# Reading a nanobody's interface with a FeoA-like protein

The starting design was a nanobody modelled against a FeoA-like domain-containing protein from Bacillota, a member of a family associated with ferrous iron transport.

Target sequence: MVQPWNLAALGEGESGYVISVSTHPALKHRLEDLGLIPGTRVTCMARSPAGDPCAYLIRGALIALRQADAREIALRPAQEWRG

Starting nanobody: QVQLVESGGALVQPGGSLRLSCAASGFTFSDYLMRWYRQAPGKEREWVAAINSGGYFITYEDSVKGRFTISRDDARNTVYLQMNSLKPEDTAVYYCAATNVEERFKGLGREPYAHWGQGTQVTVSS

In silico complex, binder last:
């Protein structure tokens, strides 16, 4: 079974579009307030030297997330074609 | 003492252009990610554009993409927003914000601290 792509899978400079946010409720609410909702484009801006956490750009907000939390955010790849 | 001062806001006709500037002092400008936000009357502040400390990652809110261009001049400690093809819905107070790159990994799940300017008014009306 192919697992959905998630936020933890983004390399630096890569983007994806949110499908769902399934983090624990308090974090989910905070992320939703920042605009991390289905359809939002998210970019991985940096990985820390230890590889965790990583910094993500969400509608202009720069947010660090642990990879354990980032895995709970499902993404679809950024489309190369725009219709 | 950290200061951000926006300038260049004006009244323009639809289809017009403006260039906003945000002059920074009191910190090492090259260590900061710079962002533009705007706030229309009665609305929440919304993000417009961002440029990282190295100037190589630039991103825009979808409604301004292709019309607005963010840039930075580290020698002048200034970030710019070139606004073309202006529309009435672009009417707002425009603010710049600065975030130290060291704050990128702090505050897990929360916005890092940012310095904010006082804003400059852009009005697009016939």
């Amino acid at each position: 079974m192919v697992q959905p792509w998630n936020l933890a899978a983004l390399g630096e400079g890569e983007s994806g579009y949110v499908i769902s946010v399934s983090t624990h409720p308090a974090l989910k609410h905070r992320l939703e307030d920042l605009g991390l909702i289905p359809g939002t484009r998210v970019t991985c801006m940096a990985r820390s030297p230890a590889g965790d956490p990583c910094a993500y750009l969400i509608r202009g907000a720069l947010i660090a997330l642990r990879q354990a939390d980032a895995r709970e955010i499902a993404l679809r790849p950024a489309q190369e074609w725009r219709g | 003492q950290v200061q951000l001062v926006e300038s260049g806001g004006a009244l323009v006709q639809p289809g017009g252009s403006l260039r906003l500037s945000c002059a920074a002092s009191g910190f090492t400008f090259s260590d900061y990610l710079m962002r533009w936000y705007r706030q229309a009357p009665g609305k929440e502040r919304e993000w417009v554009a961002a440029i990282n400390s190295g100037g190589y990652f630039i991103t825009y809110e979808d409604s301004v993409k292709g019309r607005f261009t963010i840039s930075r001049d580290d020698a002048r400690n200034t970030v710019y927003l070139q606004m073309n093809s202006l529309k009435p819905e672009d009417t707002a107070v425009y603010y710049c914000a600065a975030t130290n790159v060291e704050e990128r990994f702090k505050g897990l799940g929360r916005e890092p601290y940012a310095h904010w300017g006082q804003g400059t008014q852009v009005t697009v009306s016939s």

Residues are numbered sequentially along each chain, not by an antibody scheme. The nanobody's CDR3 loop lay across the target's strands, with Phe105 and Leu108 packed against them and the backbone of Gly109 hydrogen-bonded to that of target Ala64. Binder residues Leu33, Arg104 and Pro112 gathered around target Leu62. In CDR1, Arg35 bonded to the backbone of target Gly60, while Phe57 in CDR2 rested on target Gly13 and Met45.

Every structure and outcome here was computed by a predictive model, and none was confirmed by experiment. Each variant was built on and compared with the best design so far, called the baseline.

## CDR3 and CDR1 against the target's strands

Gly109→Leu left predicted binding about the same. The leucine kept the backbone bond to target Ala64, added another to Arg30, and touched Leu27 and Leu65, while binder Glu111 lost contact with target Ile63. The extra contacts brought no net gain, and glycine stayed.

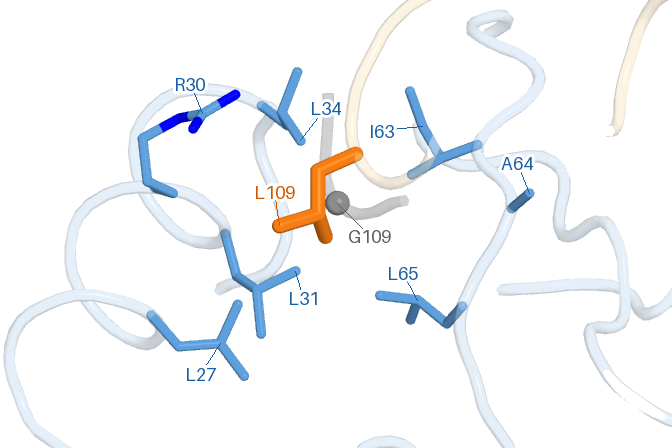
Gly109→Leu, with the old residue in gray, the new one in orange, and target residues including Leu27, Arg30 and Leu65 in blue. Here and below, any dashes link polar atoms that lie close in one sampled model; some don't hold up in repeat predictions, and the text doesn't count them.

Leu108→Trp ranked lower. Leucine had fitted against target Pro53, Ala64, Leu65 and Arg66, but with tryptophan the model could not place the nanobody reliably. The double ring may have been too bulky for this patch.

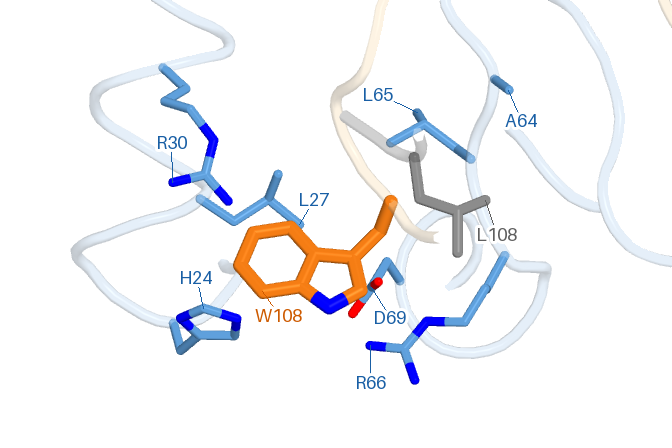
Leu108→Trp beside target Ala64, Leu65 and Arg66.

Arg35→Gly made the nanobody far less likely to bind, by the model. Glycine removed the side chain that had touched target Gly60 and bonded to its backbone, and no dependable pose emerged. That polar contact probably helped position the nanobody.

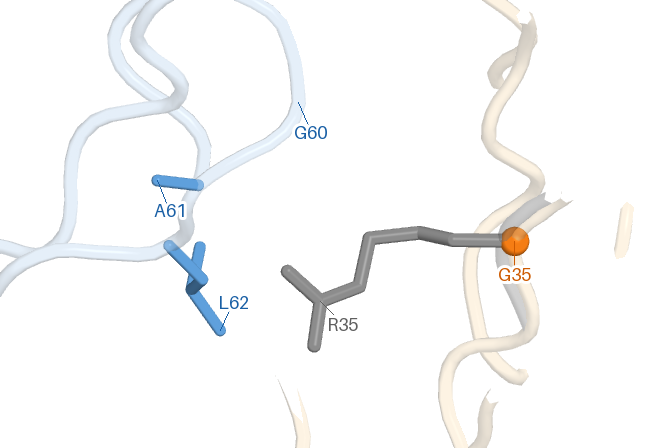
Arg35→Gly near target Gly60, Ala61 and Leu62, with the variant laid onto the earlier design's pose.

With Phe105→Val, predicted binding was weaker. The ring had covered target Ala46 through Ser48 and Pro53 through Ala55, whereas the variant's placement was uncertain. Valine is also hydrophobic, but may have been too short to reach this surface.

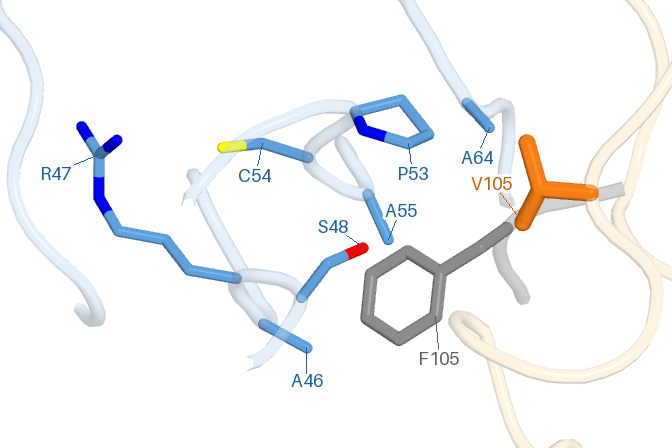
Phe105→Val facing target Ala46, Ser48, Pro53 and Ala55.

## CDR2 beside target Met45

Phe57→Asn ranked about level with the baseline. Asparagine gave up target Gly13, stayed against Met45, and hydrogen-bonded to the backbones of Cys44 and Met45. Binder Tyr56 also gained a bond to target Glu12. Polar contacts apparently could stand in for the ring, but the starting design remained the baseline.

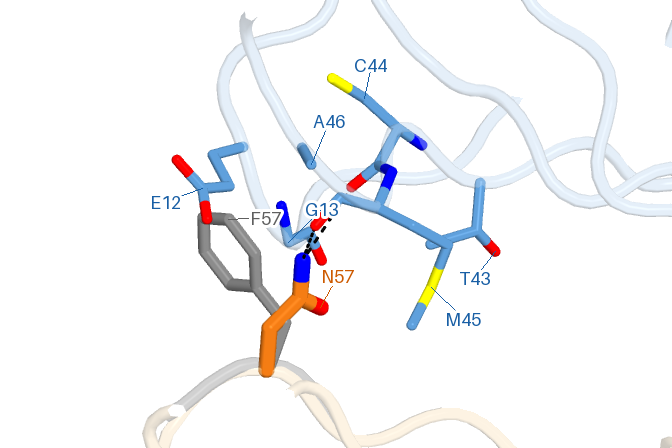
Phe57→Asn near target Gly13, Cys44 and Met45, with the old binder laid onto the new pose.

## CDR3 between target Leu62 and Arg30

Arg104→Leu + Gly109→Glu was expected to enhance affinity and became the baseline. Where arginine had touched only target Leu62, Leu104 also reached Ala55 and Ile63, a nonpolar side chain on a nonpolar patch. Binder Arg35 and Thr99 closed in on target Leu62, and binder Leu33 met target Met45.

Glu109 retained the backbone bond to target Ala64, touched Leu27, and formed salt bridges with Arg30 and Arg66, though it sat near the similarly charged Asp69. Either mutation, or both, could have supplied the gain.

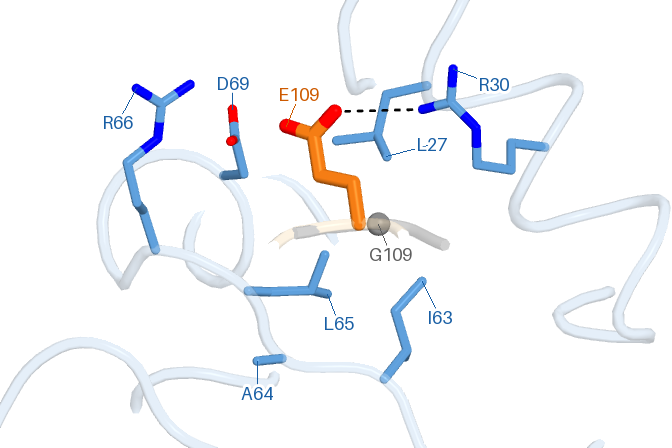
Gly109→Glu among target Leu27, Arg30, Arg66 and Asp69.

Glu109→Tyr made little difference to predicted binding and was not kept. Tyrosine traded the salt bridges for broader packing and hydrogen bonds to target Asp69 and the Arg66 backbone, while binder Leu108 slipped off target Leu65. The Ala64 bond persisted, and a negative charge appeared dispensable here.

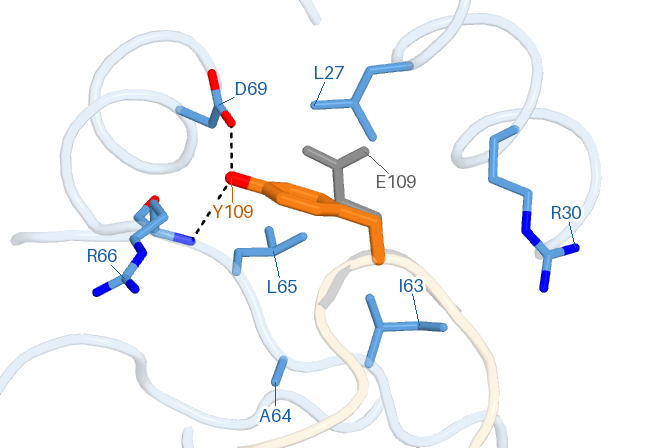
Glu109→Tyr beside target Leu27, Leu65, Arg66 and Asp69.

## The edge of CDR2

Tyr56→Arg ranked higher and was carried forward. Neither side chain made a consistent contact with the target, so the contacts did not explain the improvement.

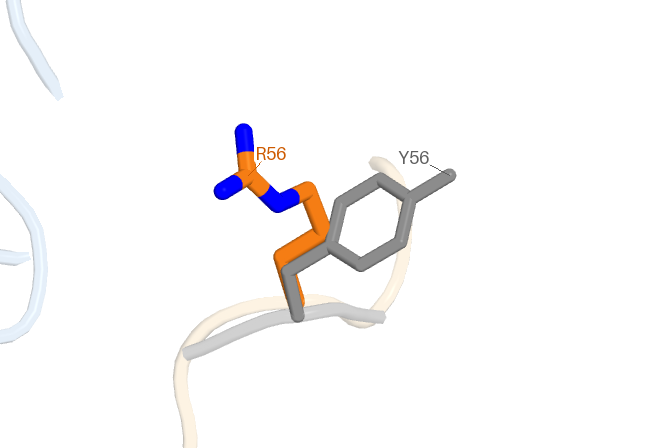
Tyr56→Arg on the binder, with no target residue close enough to be drawn.

## Packing around target Met45, Leu62 and Ala64

For Leu33→Tyr + Leu104→Trp, predicted binding was far weaker. Leu33 had rested on target Met45 and Leu62, and Leu104 on Ala55 and Leu62 through Ala64. With both enlarged, the model found no convincing arrangement. Crowding around Leu62 was plausible, though this pair alone could not show which mutation was responsible.

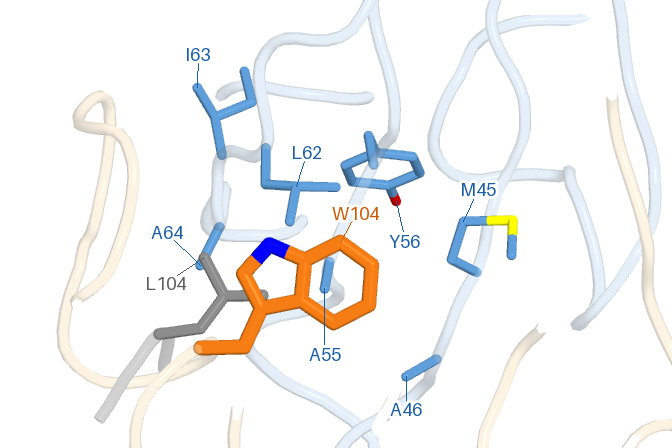
Leu104→Trp near target Met45, Ala55 and Leu62.

Leu108→Phe was expected to reduce affinity. The ring retained target Arg66 but lost Pro53, Ala64 and Leu65, and binder Glu111 parted from target Leu34. Together with the earlier tryptophan at 108, this suggested a site poorly shaped for aromatic rings.

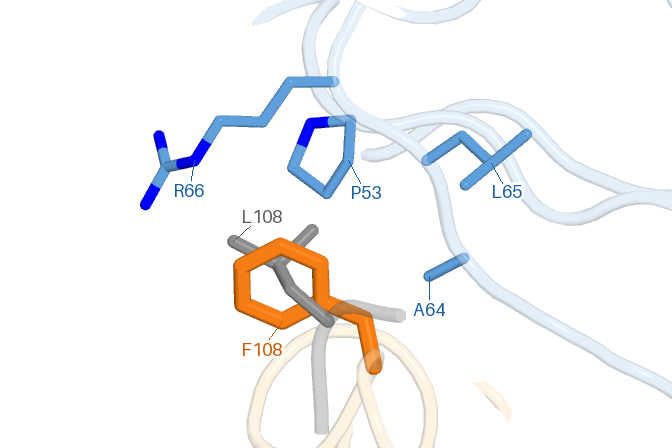
Leu108→Phe alongside target Pro53, Ala64, Leu65 and Arg66.

Phe57→Ala + Leu104→Trp ranked about the same, leaving the baseline in place. Binder position 57 shifted from target Glu12 and Gly13 to Met45, and binder Asn52 bonded to Glu12. Trp104 kept leucine's contacts and added the target's Met45 and Tyr56. Tryptophan could therefore be accommodated, which cast suspicion on Tyr33, alone or in combination, for the earlier large drop.

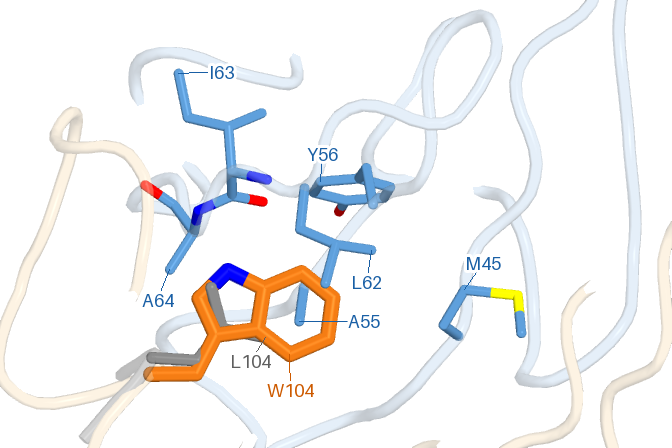
Leu104→Trp among target Met45, Ala55, Tyr56 and Leu62.

Phe57→Ala alone was more likely to bind, by the model, and became the baseline. Alanine sat against target Glu12 and Met45. Binder Arg56 now formed a salt bridge with Glu12, and binder Thr59 bonded to target Thr43, although binder Ala50 lost target Leu57. Removing the ring may have let its neighbors settle closer. The result also implied that Trp104 had cancelled this benefit in the preceding pair.

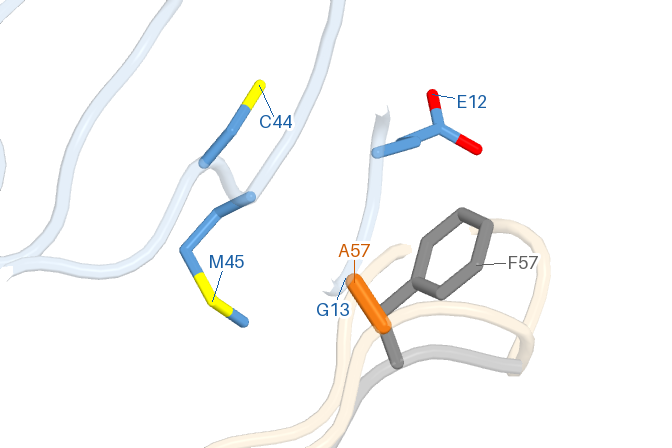
Phe57→Ala next to target Glu12, Gly13 and Met45.

## CDR3 over target Ala55

Phe105→Ile left the ranking essentially unchanged and was not adopted. Isoleucine touched only Ser48 and Pro53 of the ring's target patch, while binder Leu108 lost target Ala64 and binder Glu111 lost target Leu34. The full aromatic footprint seemed unnecessary, although the smaller valine had fallen short in the starting design.

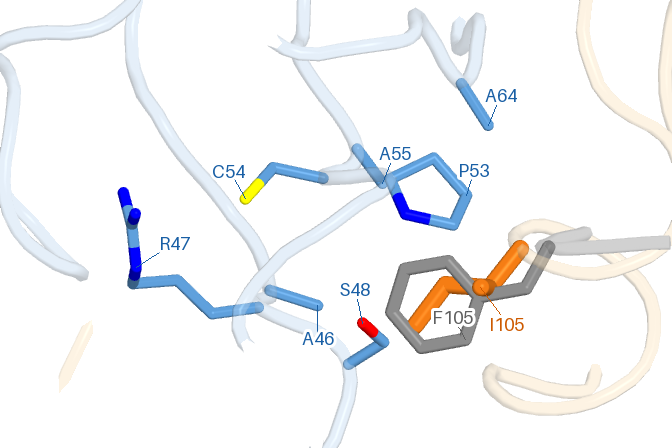
Phe105→Ile near target Ser48, Pro53 and Ala55.

Leu104→Phe weakened predicted binding. The ring added target Ala64 to leucine's contacts, and binder Glu111 reached target Leu62, but binder Leu108 came away from target Pro53, Ala64 and Leu65. Extra bulk at one position may have cost better packing farther along the loop.

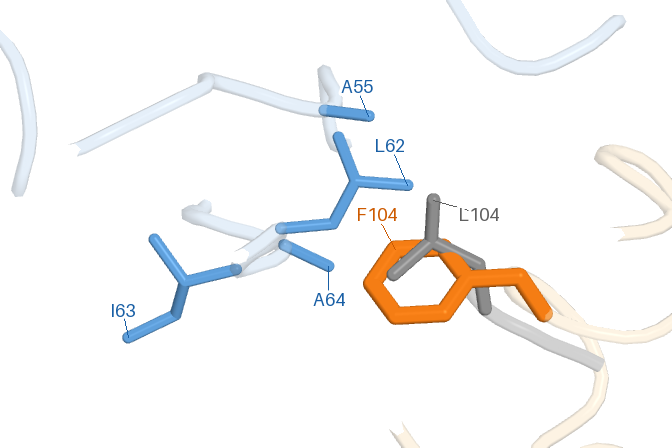
Leu104→Phe beside target Ala55, Leu62, Ile63 and Ala64.

Leu104→Ala + Phe105→Leu ranked lower. Ala104 kept target Leu62 but no longer reached Ala55 or Ile63, whereas Leu105 preserved most of the ring's contacts. Binder Arg35 and Thr99 lost target Leu62 and binder Leu108 lost target Pro53, though binder Ala50 regained target Leu57. Looser packing around Leu62 was a possible cause.

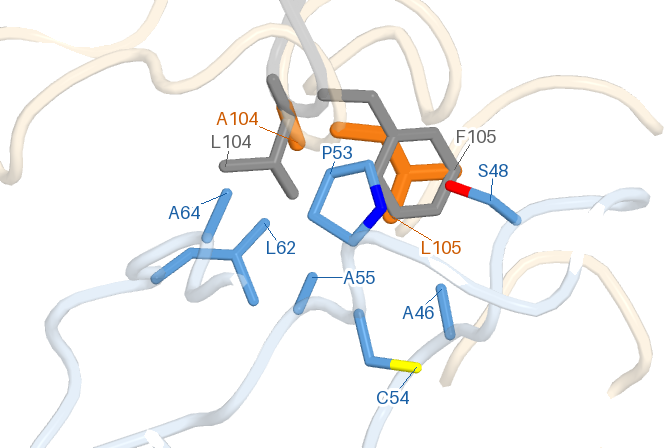
Leu104→Ala + Phe105→Leu with target Ala46, Cys54, Ala55 and Leu62.

## From target Gly60 to Ile63

Arg35→Tyr + Arg110→Leu was expected to reduce affinity sharply. Tyr35 lost the bond to target Gly60 and only grazed that area. Leu110 settled on target Ile63, which arginine had merely brushed, while binder Leu104 and Leu108 both shed contacts. The mutations were not tested separately, but the result echoed the earlier removal of Arg35.

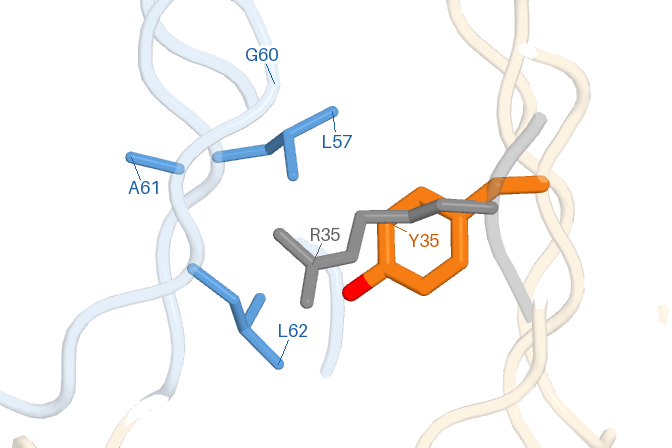
Arg35→Tyr near target Leu57, Gly60 and Leu62.

## CDR3 around target Pro53 and Ala64

With Leu108→Val, predicted binding held about steady, and leucine stayed. Valine lost target Ala64 but retained Pro53, Leu65 and Arg66. This site appeared to accept a smaller aliphatic side chain more readily than an aromatic one.

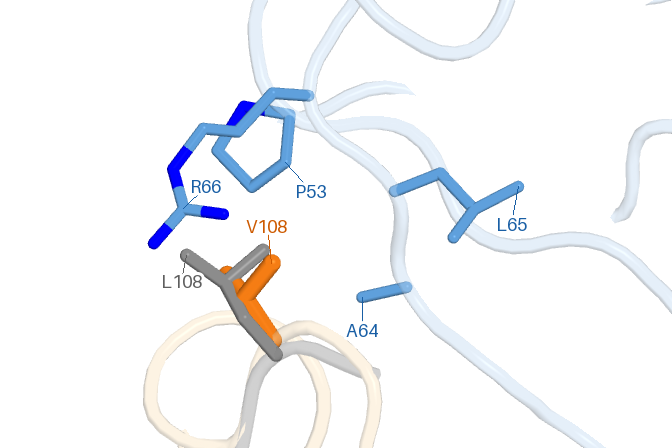
Leu108→Val facing target Pro53, Ala64, Leu65 and Arg66.

Phe105→Leu ranked alongside the baseline without replacing it. Leucine touched only Cys54 and Ala55 of the target patch, again suggesting that partial coverage sufficed. Because this mutation was tolerated alone, Ala104 became the likelier cause of the drop when the two were paired.

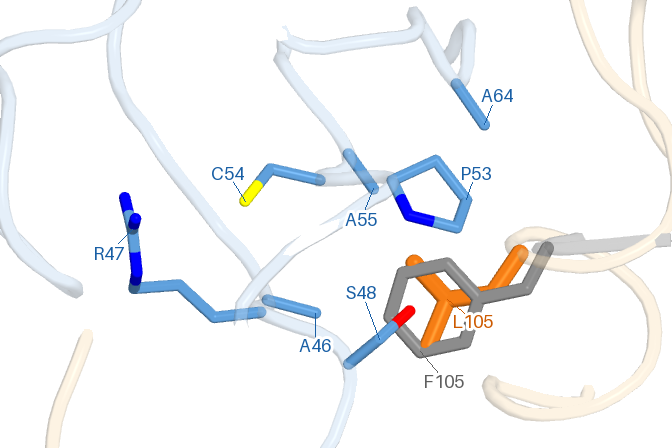
Phe105→Leu beside target Pro53, Cys54 and Ala55.

Glu109→Gln was about as likely to bind, by the model, so glutamate remained. Glutamine kept target Leu27 and the Ala64 backbone bond, bonded to Arg30, and replaced the like-charge encounter with Asp69 by a hydrogen bond. This position's indifference to side chains hinted that Leu104 had driven the earlier paired gain, although Arg104→Leu was never tested alone.

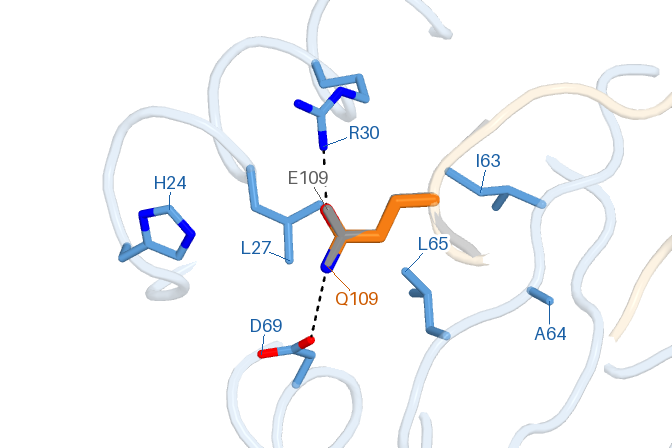
Glu109→Gln among target Leu27, Arg30, Ala64 and Asp69.

## The whole interface

The best design carried Tyr56→Arg + Phe57→Ala + Arg104→Leu + Gly109→Glu. It ranked far higher than the start, and its interface was predicted with confidence.

Final nanobody: QVQLVESGGALVQPGGSLRLSCAASGFTFSDYLMRWYRQAPGKEREWVAAINSGGRAITYEDSVKGRFTISRDDARNTVYLQMNSLKPEDTAVYYCAATNVEELFKGLEREPYAHWGQGTQVTVSS

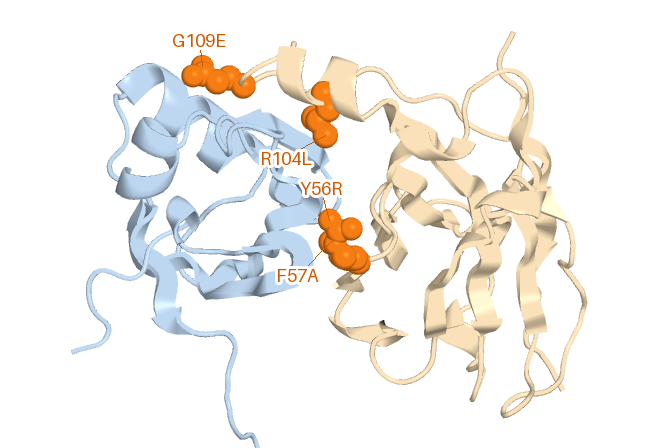
The final complex, with the target in pale blue, the binder in pale orange, and side chains that differ from the start as orange spheres.

The predictions favored a binder that covered the target's nonpolar patch around Ala55 and Leu62 with moderately sized aliphatic side chains. Leucine suited binder position 104 best, with alanine apparently too small and aromatic rings less favorable. Position 108 accepted leucine or valine, and position 105 accepted phenylalanine, leucine or isoleucine.

Among polar contacts, the model favored keeping binder Arg35 against the backbone of target Gly60. At binder position 109, the backbone bond to target Ala64 persisted while the side chain varied freely. In CDR2, the preferred pairing was a small Ala57 beside Arg56, which could then reach target Glu12.

The predictions argued against replacing Arg35, putting aromatic rings at 108, shrinking 105 to valine, or enlarging 33 and 104 together. Overall, they favored side chains that filled their own site while preserving their neighbors' contacts.